User: What chemical problem does a binder face at this site on the DinB family protein from Ancylomarina? The starting design is a 72-residue minibinder.

Target: MQIINASKEICGQLFHLCENLKRDEYSNCSSLLLGSSIGKHMRHIIEFFDILREGSEVGEINYDTRVRSGQIENDPLVAKDRLALIIAWLEELSVNKNLSLYLNFDQDSRAVKQVKSNLMRELAYNLEHAIHHMALIRIALNQQFPDVRVDANFGVAYSTIRYNKDQCAH

Starting binder: SKEIEEMKELNDELREAVLNGDKKEIEKVLAEMREAAKKVPDPILREALAQTLKGGEPDVIVNAVEALLYGN

Predicted starting complex, target first:
């Protein structure tokens, strides 16, 4: 439940950013982003959530099968619409589910393994993955498009948000 | 590479300092990271690290450096 809510909040923050970026800002490449764009990092986040969304129906997850859509990468309105589908899926979730995760140990194709996982664990992975890319996006926005505003918690780990909130309550 | 591993270790120290709210330790570790980043051989990664470490919220910096160092 808490992981589902955190995932919805993160996807909502990304949705809002897509609403507030012009296409040329979204697709603008920079050295901070290792020669890529905000749109490329957004696509990376979205496609991981999409692999989980689709794979959860069949019980199998392999993040190496993502498509790398040029439309999601280059058009913030396409990304926004995809995030709306992911948010709708997250709103339907209520229970955990067993999944098989396929792993490629990077530089060794013979190391492909199938391990046990579950939906809540994969959401936790997707959440952390998204937060790391969001942190890069935020720094790029601050440098290149300072008038584009994001939530104070954009790119901040959920555990850090809880700690800061607890400190303020005292 | 030794340079990447040093950056990873420093980023772990930064993460701990951020979680502890230790502002003096945060400033110390960030300064160490800026110097260590200059030693990174890959010029694209070196410039990205330099820009990331220039400023902003330390809790955002921790996550951004993580993304740069682990190739995601």
């Amino acid at each position: 439940m808490q992981i589902i809510n955190a995932s919805k909040e993160i996807c909502g923050q990304l949705f809002h950013l897509c609403e507030n970026l012009k296409r040329d800002e979204y697709s603008n490449c920079s050295s901070l982003l290792l020669g890529s764009s905000i749109g490329k990092h957004m696509r990376h986040i979205i496609e991981f959530f999409d692999i989980l969304r689709e794979g959860s129906e069949v019980g199998e997850i392999n993040y190496d099968t993502r498509v790398r859509s040029g439309q999601i990468e280059n058009d913030p309105l396409v990304a926004k619409d995809r995030l709306a589908l992911i948010i709708a899926w997250l709103e339907e979730l209520s229970v955990n589910k067993n999944l098989s995760l396929y792993l490629n140990f990077d530089q060794d194709s013979r190391a492909v393994k199938q391990v046990k996982s579950n939906l809540m664990r994969e959401l936790a992975y997707n959440l952390e993955h998204a937060i790391h890319h969001m942190a890069l996006i935020r720094i790029a926005l601050n440098q290149q498009f300072p008038d584009v505003r994001v939530d104070a918690n954009f790119g901040v780990a959920y555990s850090t948000i809880r700690y800061n909130k607890d400190q303020c309550a005292h | 590479s030794k340079e990447i591993e040093e950056m990873k270790e420093l980023n772990d120290e930064l993460r701990e300092a951020v979680l502890n709210g230790d502002k003096k330790e945060i400033e110390k570790v960030l300064a160490e990271m800026r110097e260590a980043a200059k030693k990174v051989p890959d010029p694209i990664l070196r410039e990205a690290l330099a820009q990331t470490l220039k400023g902003g919220e330390p809790d955002v910096i921790v996550n951004a450096v993580e993304a740069l160092l682990y190739g995601n």

Reply: It has to cover greasy side chains while accommodating the polar groups among them. The target presents Leu32 and Leu34 on a loop beside Ser31, and Ala135, Leu136 and Ile139 on a helical surface with His132 and Gln143. The binder meets them mainly with its third and fourth helices. All structures and binding changes here are computed, with nothing measured at the bench. Each variant makes one swap in the template, the best binder so far.

User: What does Leu45→Gly do in helix 3?

Reply: It comes out level in the prediction. Leu45 only grazes the target's Leu34, so there may be little to lose, but the glycine variant cannot be placed reliably on the target, leaving the result doubtful. The template keeps leucine.

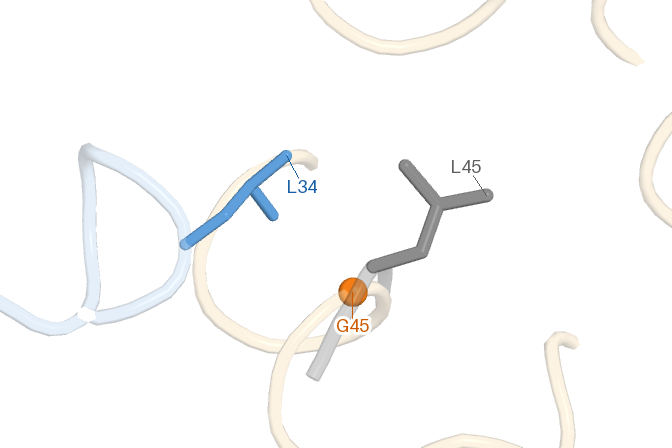
Leu45→Gly beside target Leu34, with the old side chain in gray, the new residue in orange and the target in blue. Here and below, any dashes link polar atoms that lie close in one sampled model; the text goes by what most predictions agree on, which may be fewer bonds.

User: And Gln51→Glu, further along that helix?

Reply: It is predicted to be tolerated, without gain. Glutamine lies against the target's Leu32 and makes a backbone hydrogen bond to its Gln143. Glutamate also hydrogen-bonds to Gln143 but gives up the leucine contact. Gln51 stays.

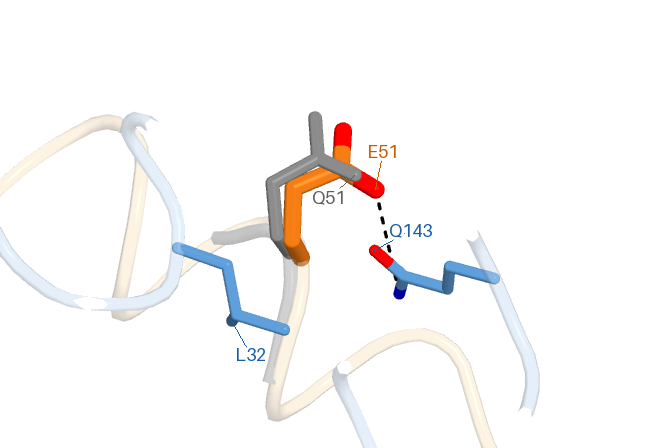
Gln51→Glu with target Leu32 and Gln143.

User: How about Ala48→Ser, also in helix 3?

Reply: This variant comes out ahead in the prediction and becomes the template. Serine rests on the target's Leu32 as alanine does, and adds a hydrogen bond to that residue's backbone. A small hydroxyl probably suits this spot because it satisfies a polar group while needing little room.

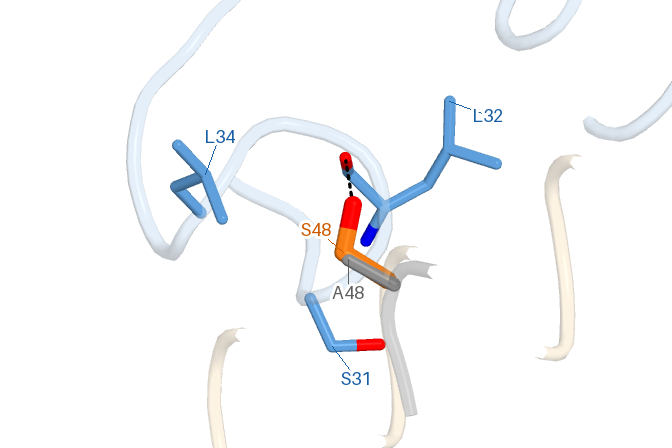
Ala48→Ser with target Ser31, Leu32 and Leu34.

User: What happens with Asp59→Asn in helix 4?

Reply: Predicted binding is about the same, so aspartate remains. It touches the target's Val156 and Thr160, whereas asparagine touches only Val156. Neither the negative charge nor the threonine contact appears decisive.

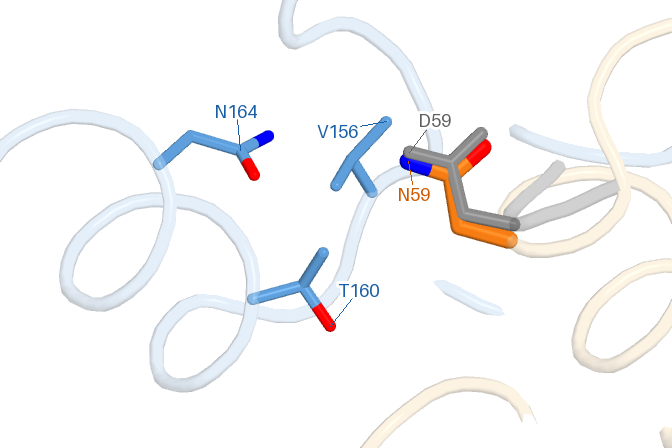
Asp59→Asn with target Val156, Thr160 and Asn164.

User: And Ala64→Thr in the same helix?

Reply: That swap is predicted to be severely damaging and is dropped. Alanine's methyl group sits against the target's Ala135 and Leu136, while threonine yields no dependable bound arrangement. Its branched, polar side chain may not fit where the helices approach closely.

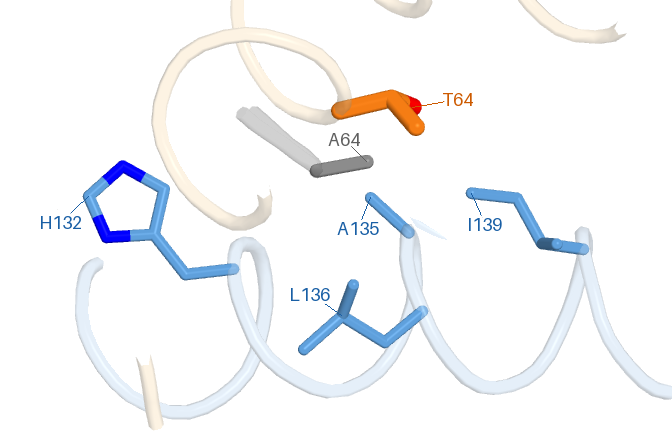
Ala64→Thr with target His132, Ala135, Leu136 and Ile139.

User: What about Ile44→Met in helix 3?

Reply: It is predicted to improve binding, and Met44 joins Ser48 in the template. Both isoleucine and methionine lean on the target's Leu34, so the contacts alone don't explain the gain. A flexible, unbranched chain may settle more comfortably against that leucine.

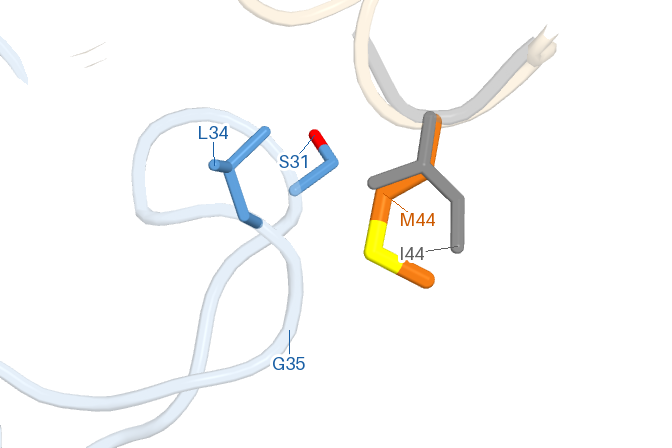
Ile44→Met with target Ser31, Leu34 and Gly35.

User: How does Met44→Tyr compare?

Reply: Tyrosine falls behind in the prediction, so methionine stays. The ring only brushes the target's Leu34, and the binder's Ala67 loses contact with target Leu136. A rigid aromatic group may fit the loop poorly and shift the binder.

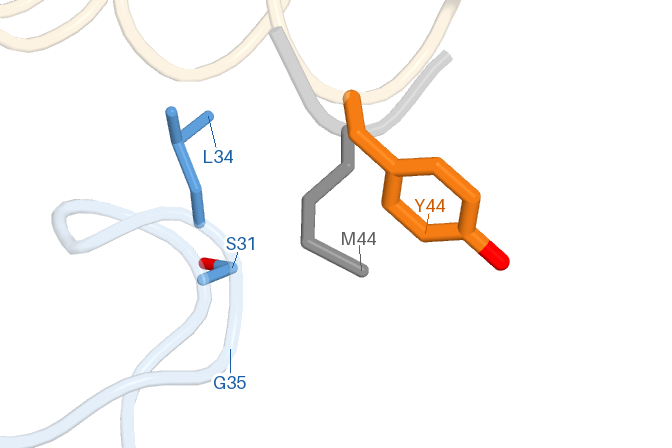
Met44→Tyr with target Ser31, Leu34 and Gly35.

User: What does Gln51→Leu do?

Reply: It is predicted to be advantageous and is carried forward. In this template glutamine hydrogen-bonds to the target's Ser31. Leucine gives that up but keeps the packing against target Leu32 and the backbone bond to target Gln143. Meanwhile the binder's Glu47 takes over bonding to Ser31, and its Ser48 gains contact with target Leu34. The benefit plausibly combines a greasier partner for Leu32 with these neighboring adjustments.

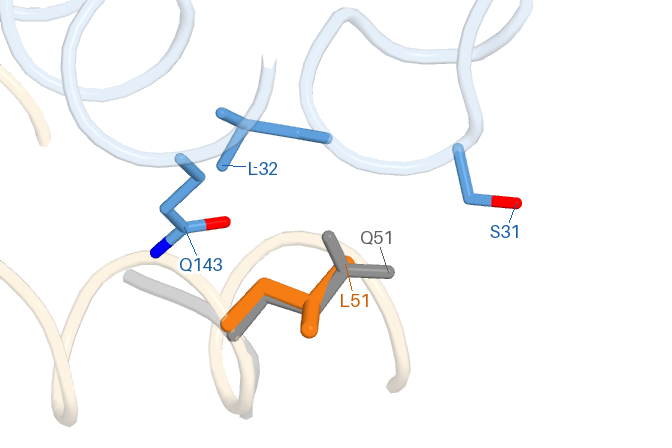
Gln51→Leu with target Ser31, Leu32 and Gln143.

User: And Ser48→Glu?

Reply: The variant comes out far behind in the prediction. Serine nestles against the target's Leu32 and Leu34 while bonding to the Leu32 backbone; with glutamate, the binder's placement is uncertain. A longer, charged chain probably lacks both room and water between those leucines. Serine is kept.

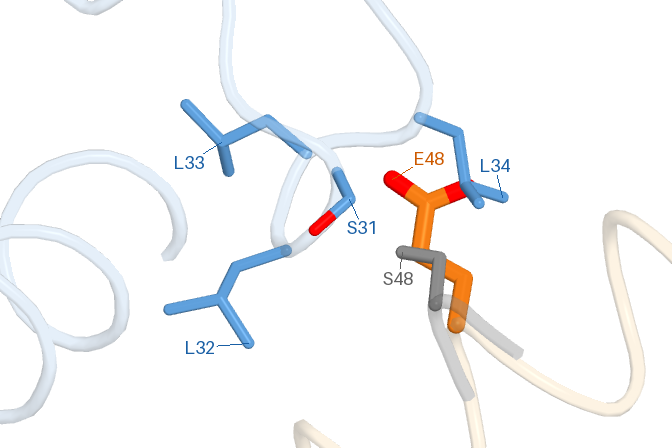
Ser48→Glu with target Ser31, Leu32, Leu33 and Leu34.

User: What comes of Leu45→Val?

Reply: The prediction hardly moves, and the template is unchanged. Leu45 now rests against the target's Leu34, which the shorter valine scarcely reaches, while the binder's Asn72 gains contact with target His44. Position 45 seems peripheral.

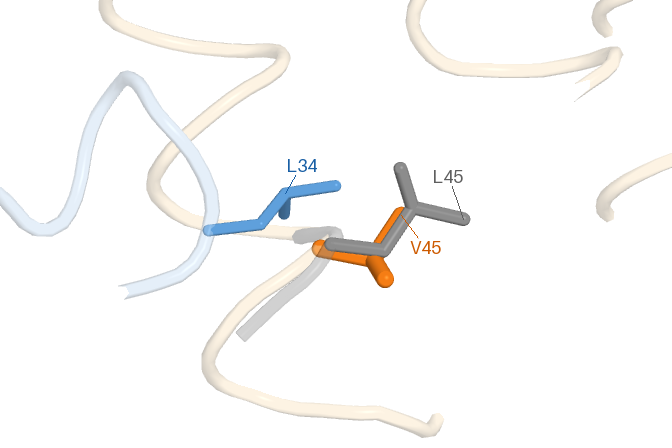
Leu45→Val with target Leu34.

User: How does Met44→Trp fare?

Reply: It is predicted to impair binding greatly and is discarded. Tryptophan keeps methionine's contact with the target's Leu34 and also reaches its Ser31, so lost contacts don't account for this. Together with tyrosine, it suggests that bulky rings sit awkwardly against this loop.

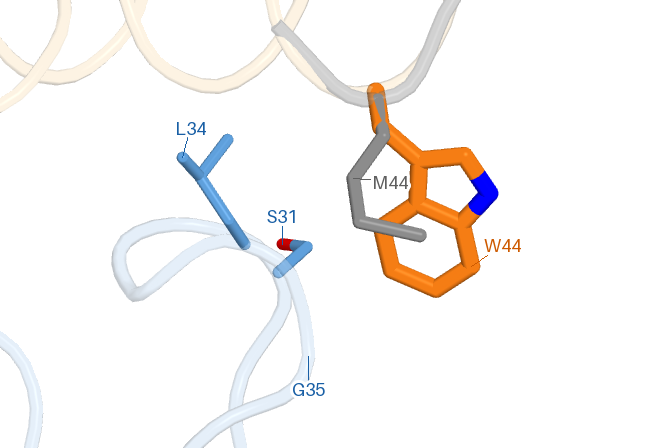
Met44→Trp with target Ser31, Leu34 and Gly35.

User: What about Ala67→Leu in helix 4?

Reply: Leucine comes out ahead in the prediction and enters the template. Alanine here touches only the target's His132, whereas leucine also reaches its His133 and Leu136. The larger nonpolar chain probably covers surface that a methyl group leaves open.

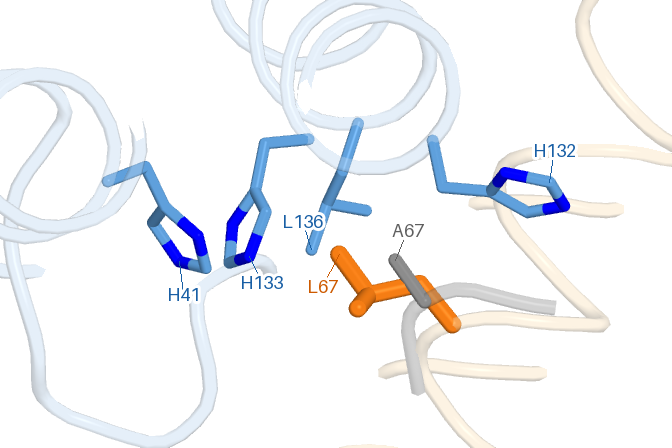
Ala67→Leu with target His41, His132, His133 and Leu136.

User: And Ala64→Met, one turn away?

Reply: This is predicted to be highly damaging, so alanine stays. Its packing against the target's Ala135 and Leu136 gives way to a complex that cannot be modelled with confidence. Since polar threonine and nonpolar methionine both fare badly, size is the likelier obstacle.

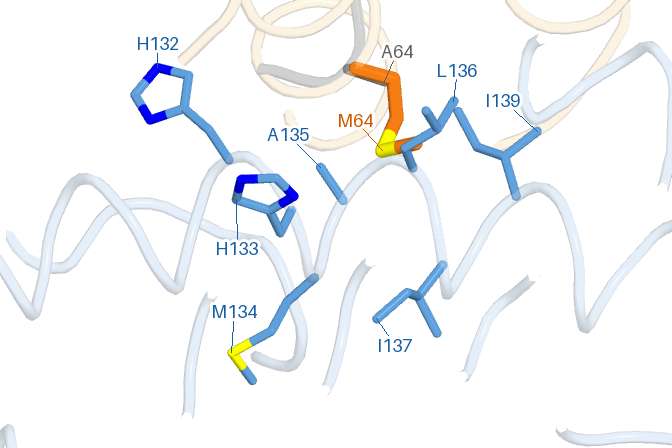
Ala64→Met laid onto the earlier design's pose, with target His132, Ala135, Leu136 and Ile139.

User: What does Val60→Gln do in that helix?

Reply: The prediction puts it far behind, and valine is retained. Valine meets the target's Ala135, Arg138 and Ile139, but glutamine holds only Arg138. The binder's Asp59 also loses target Val156, and its Asn63 loses a hydrogen bond to the backbone of target Gly155. A compact hydrophobic group here seems to seat the neighboring residues as well.

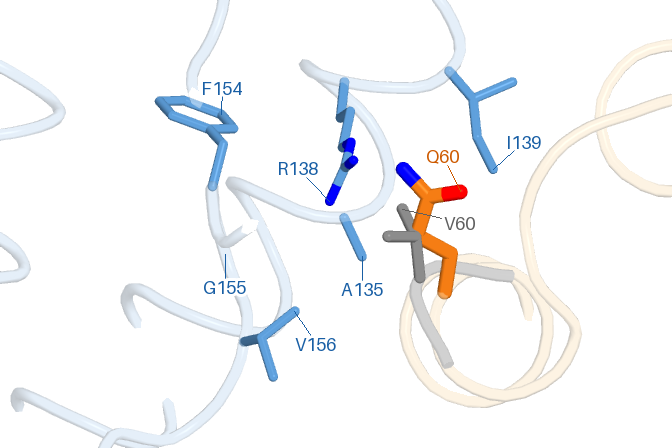
Val60→Gln with target Ala135, Arg138, Ile139, Gly155 and Val156.

User: How about Leu51→Val?

Reply: It is predicted to impair binding, so leucine remains. Valine touches the target's Leu32 and Gln143, but the backbone hydrogen bond to Gln143 disappears. The binder's Met44 picks up packing against target Ser31 as its Glu47 loses it, and its Ser48 parts from target Leu34. Valine's shorter chain, branched near the backbone, may change how helix 3 sits.

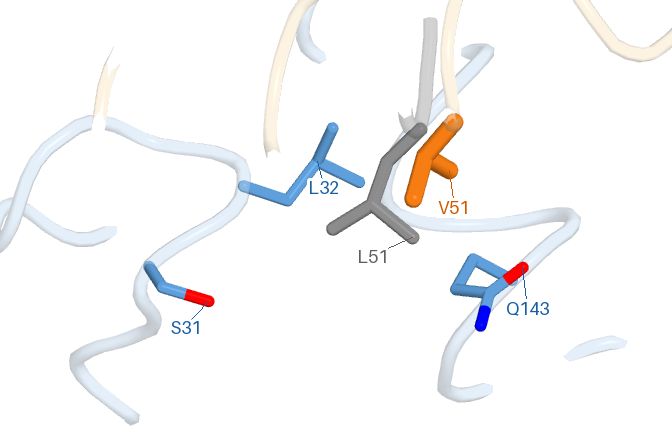
Leu51→Val with target Ser31, Leu32 and Gln143.

User: And Val18→Asn, over in helix 1?

Reply: The swap is predicted to be tolerated but brings no advantage, so it isn't adopted. Valine skims the target's Thr160, and asparagine has no consistent partner on the target, suggesting that this position contributes little.

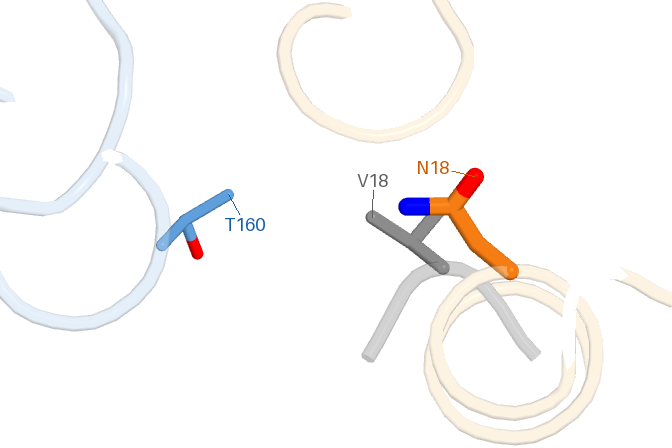
Val18→Asn with target Thr160.

User: What happens with Ser48→Ala in the present template?

Reply: Alanine comes out behind in the prediction, and serine stays. Contacts with the target's Leu32 and Leu34 survive, but the hydrogen bond to the Leu32 backbone is gone. That supports the hydroxyl as the source of serine's advantage.

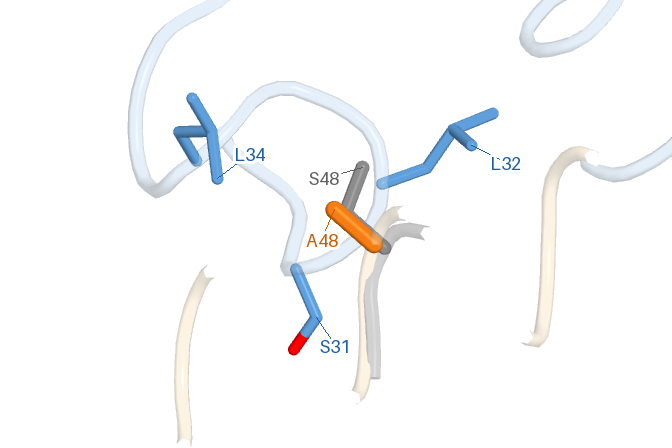
Ser48→Ala with target Ser31, Leu32 and Leu34.

User: And Leu67→Phe?

Reply: It is predicted to be damaging, so the template keeps leucine. Phenylalanine retains the target's His132, His133 and Leu136 and adds its His41. Elsewhere, the binder's Thr52 gains target Ile139 while its Ser48 loses target Leu34. The ring may nudge the binder away from the loop, costing more than the added contacts return.

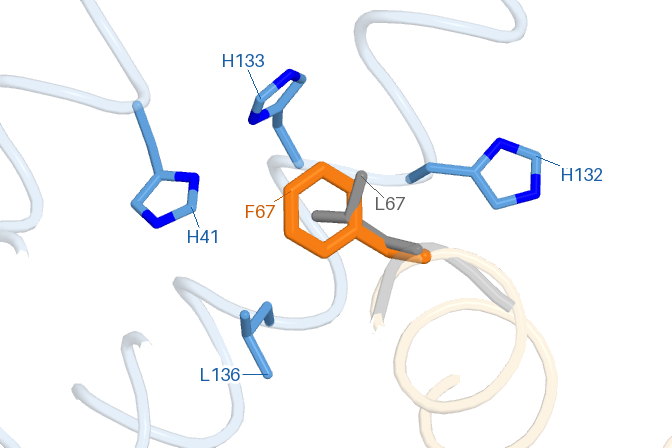
Leu67→Phe with target His41, His132, His133 and Leu136.

User: Which design is best overall, and what does this target want?

Reply: The best carries Ile44→Met, Ala48→Ser, Gln51→Leu and Ala67→Leu. It comes out far ahead of the start in the prediction, with a confidently modelled interface.

Final binder: SKEIEEMKELNDELREAVLNGDKKEIEKVLAEMREAAKKVPDPMLRESLALTLKGGEPDVIVNAVELLLYGN

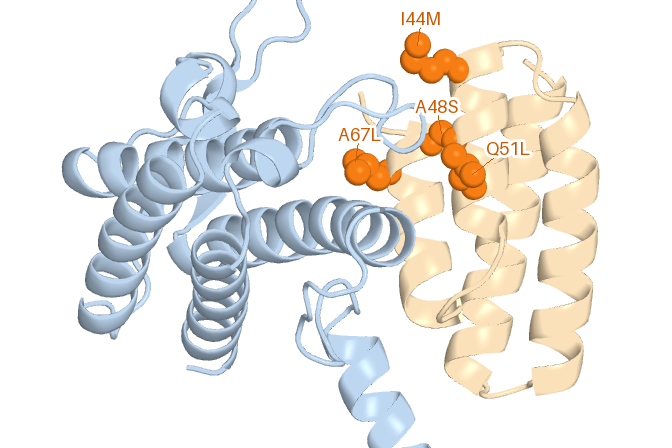
The final complex, with the target in pale blue, the binder in pale orange and side chains that differ from the start as orange spheres.

Against the target's Leu32 and Leu34 loop, the predictions favor flexible methionine at binder position 44, a small serine that bonds to the target backbone at 48, and leucine at 51. Against the helical surface, they favor compact, nonpolar valine at 60, tiny alanine at 64 and leucine at 67. The binder's Glu47 and Asn63 add hydrogen bonds, and its Leu68 bridges target Leu34 and Leu136, though no swap tests these residues. Binder positions 18, 45 and 59 respond little to the swaps tried.

The predictions argue against aromatic rings at 44 or 67, glutamate or loss of the hydroxyl at 48, valine at 51, a long polar chain at 60 and added bulk at 64. They favor nonpolar side chains sized to the available space, with a small hydrogen-bonding group where the target's backbone is within reach.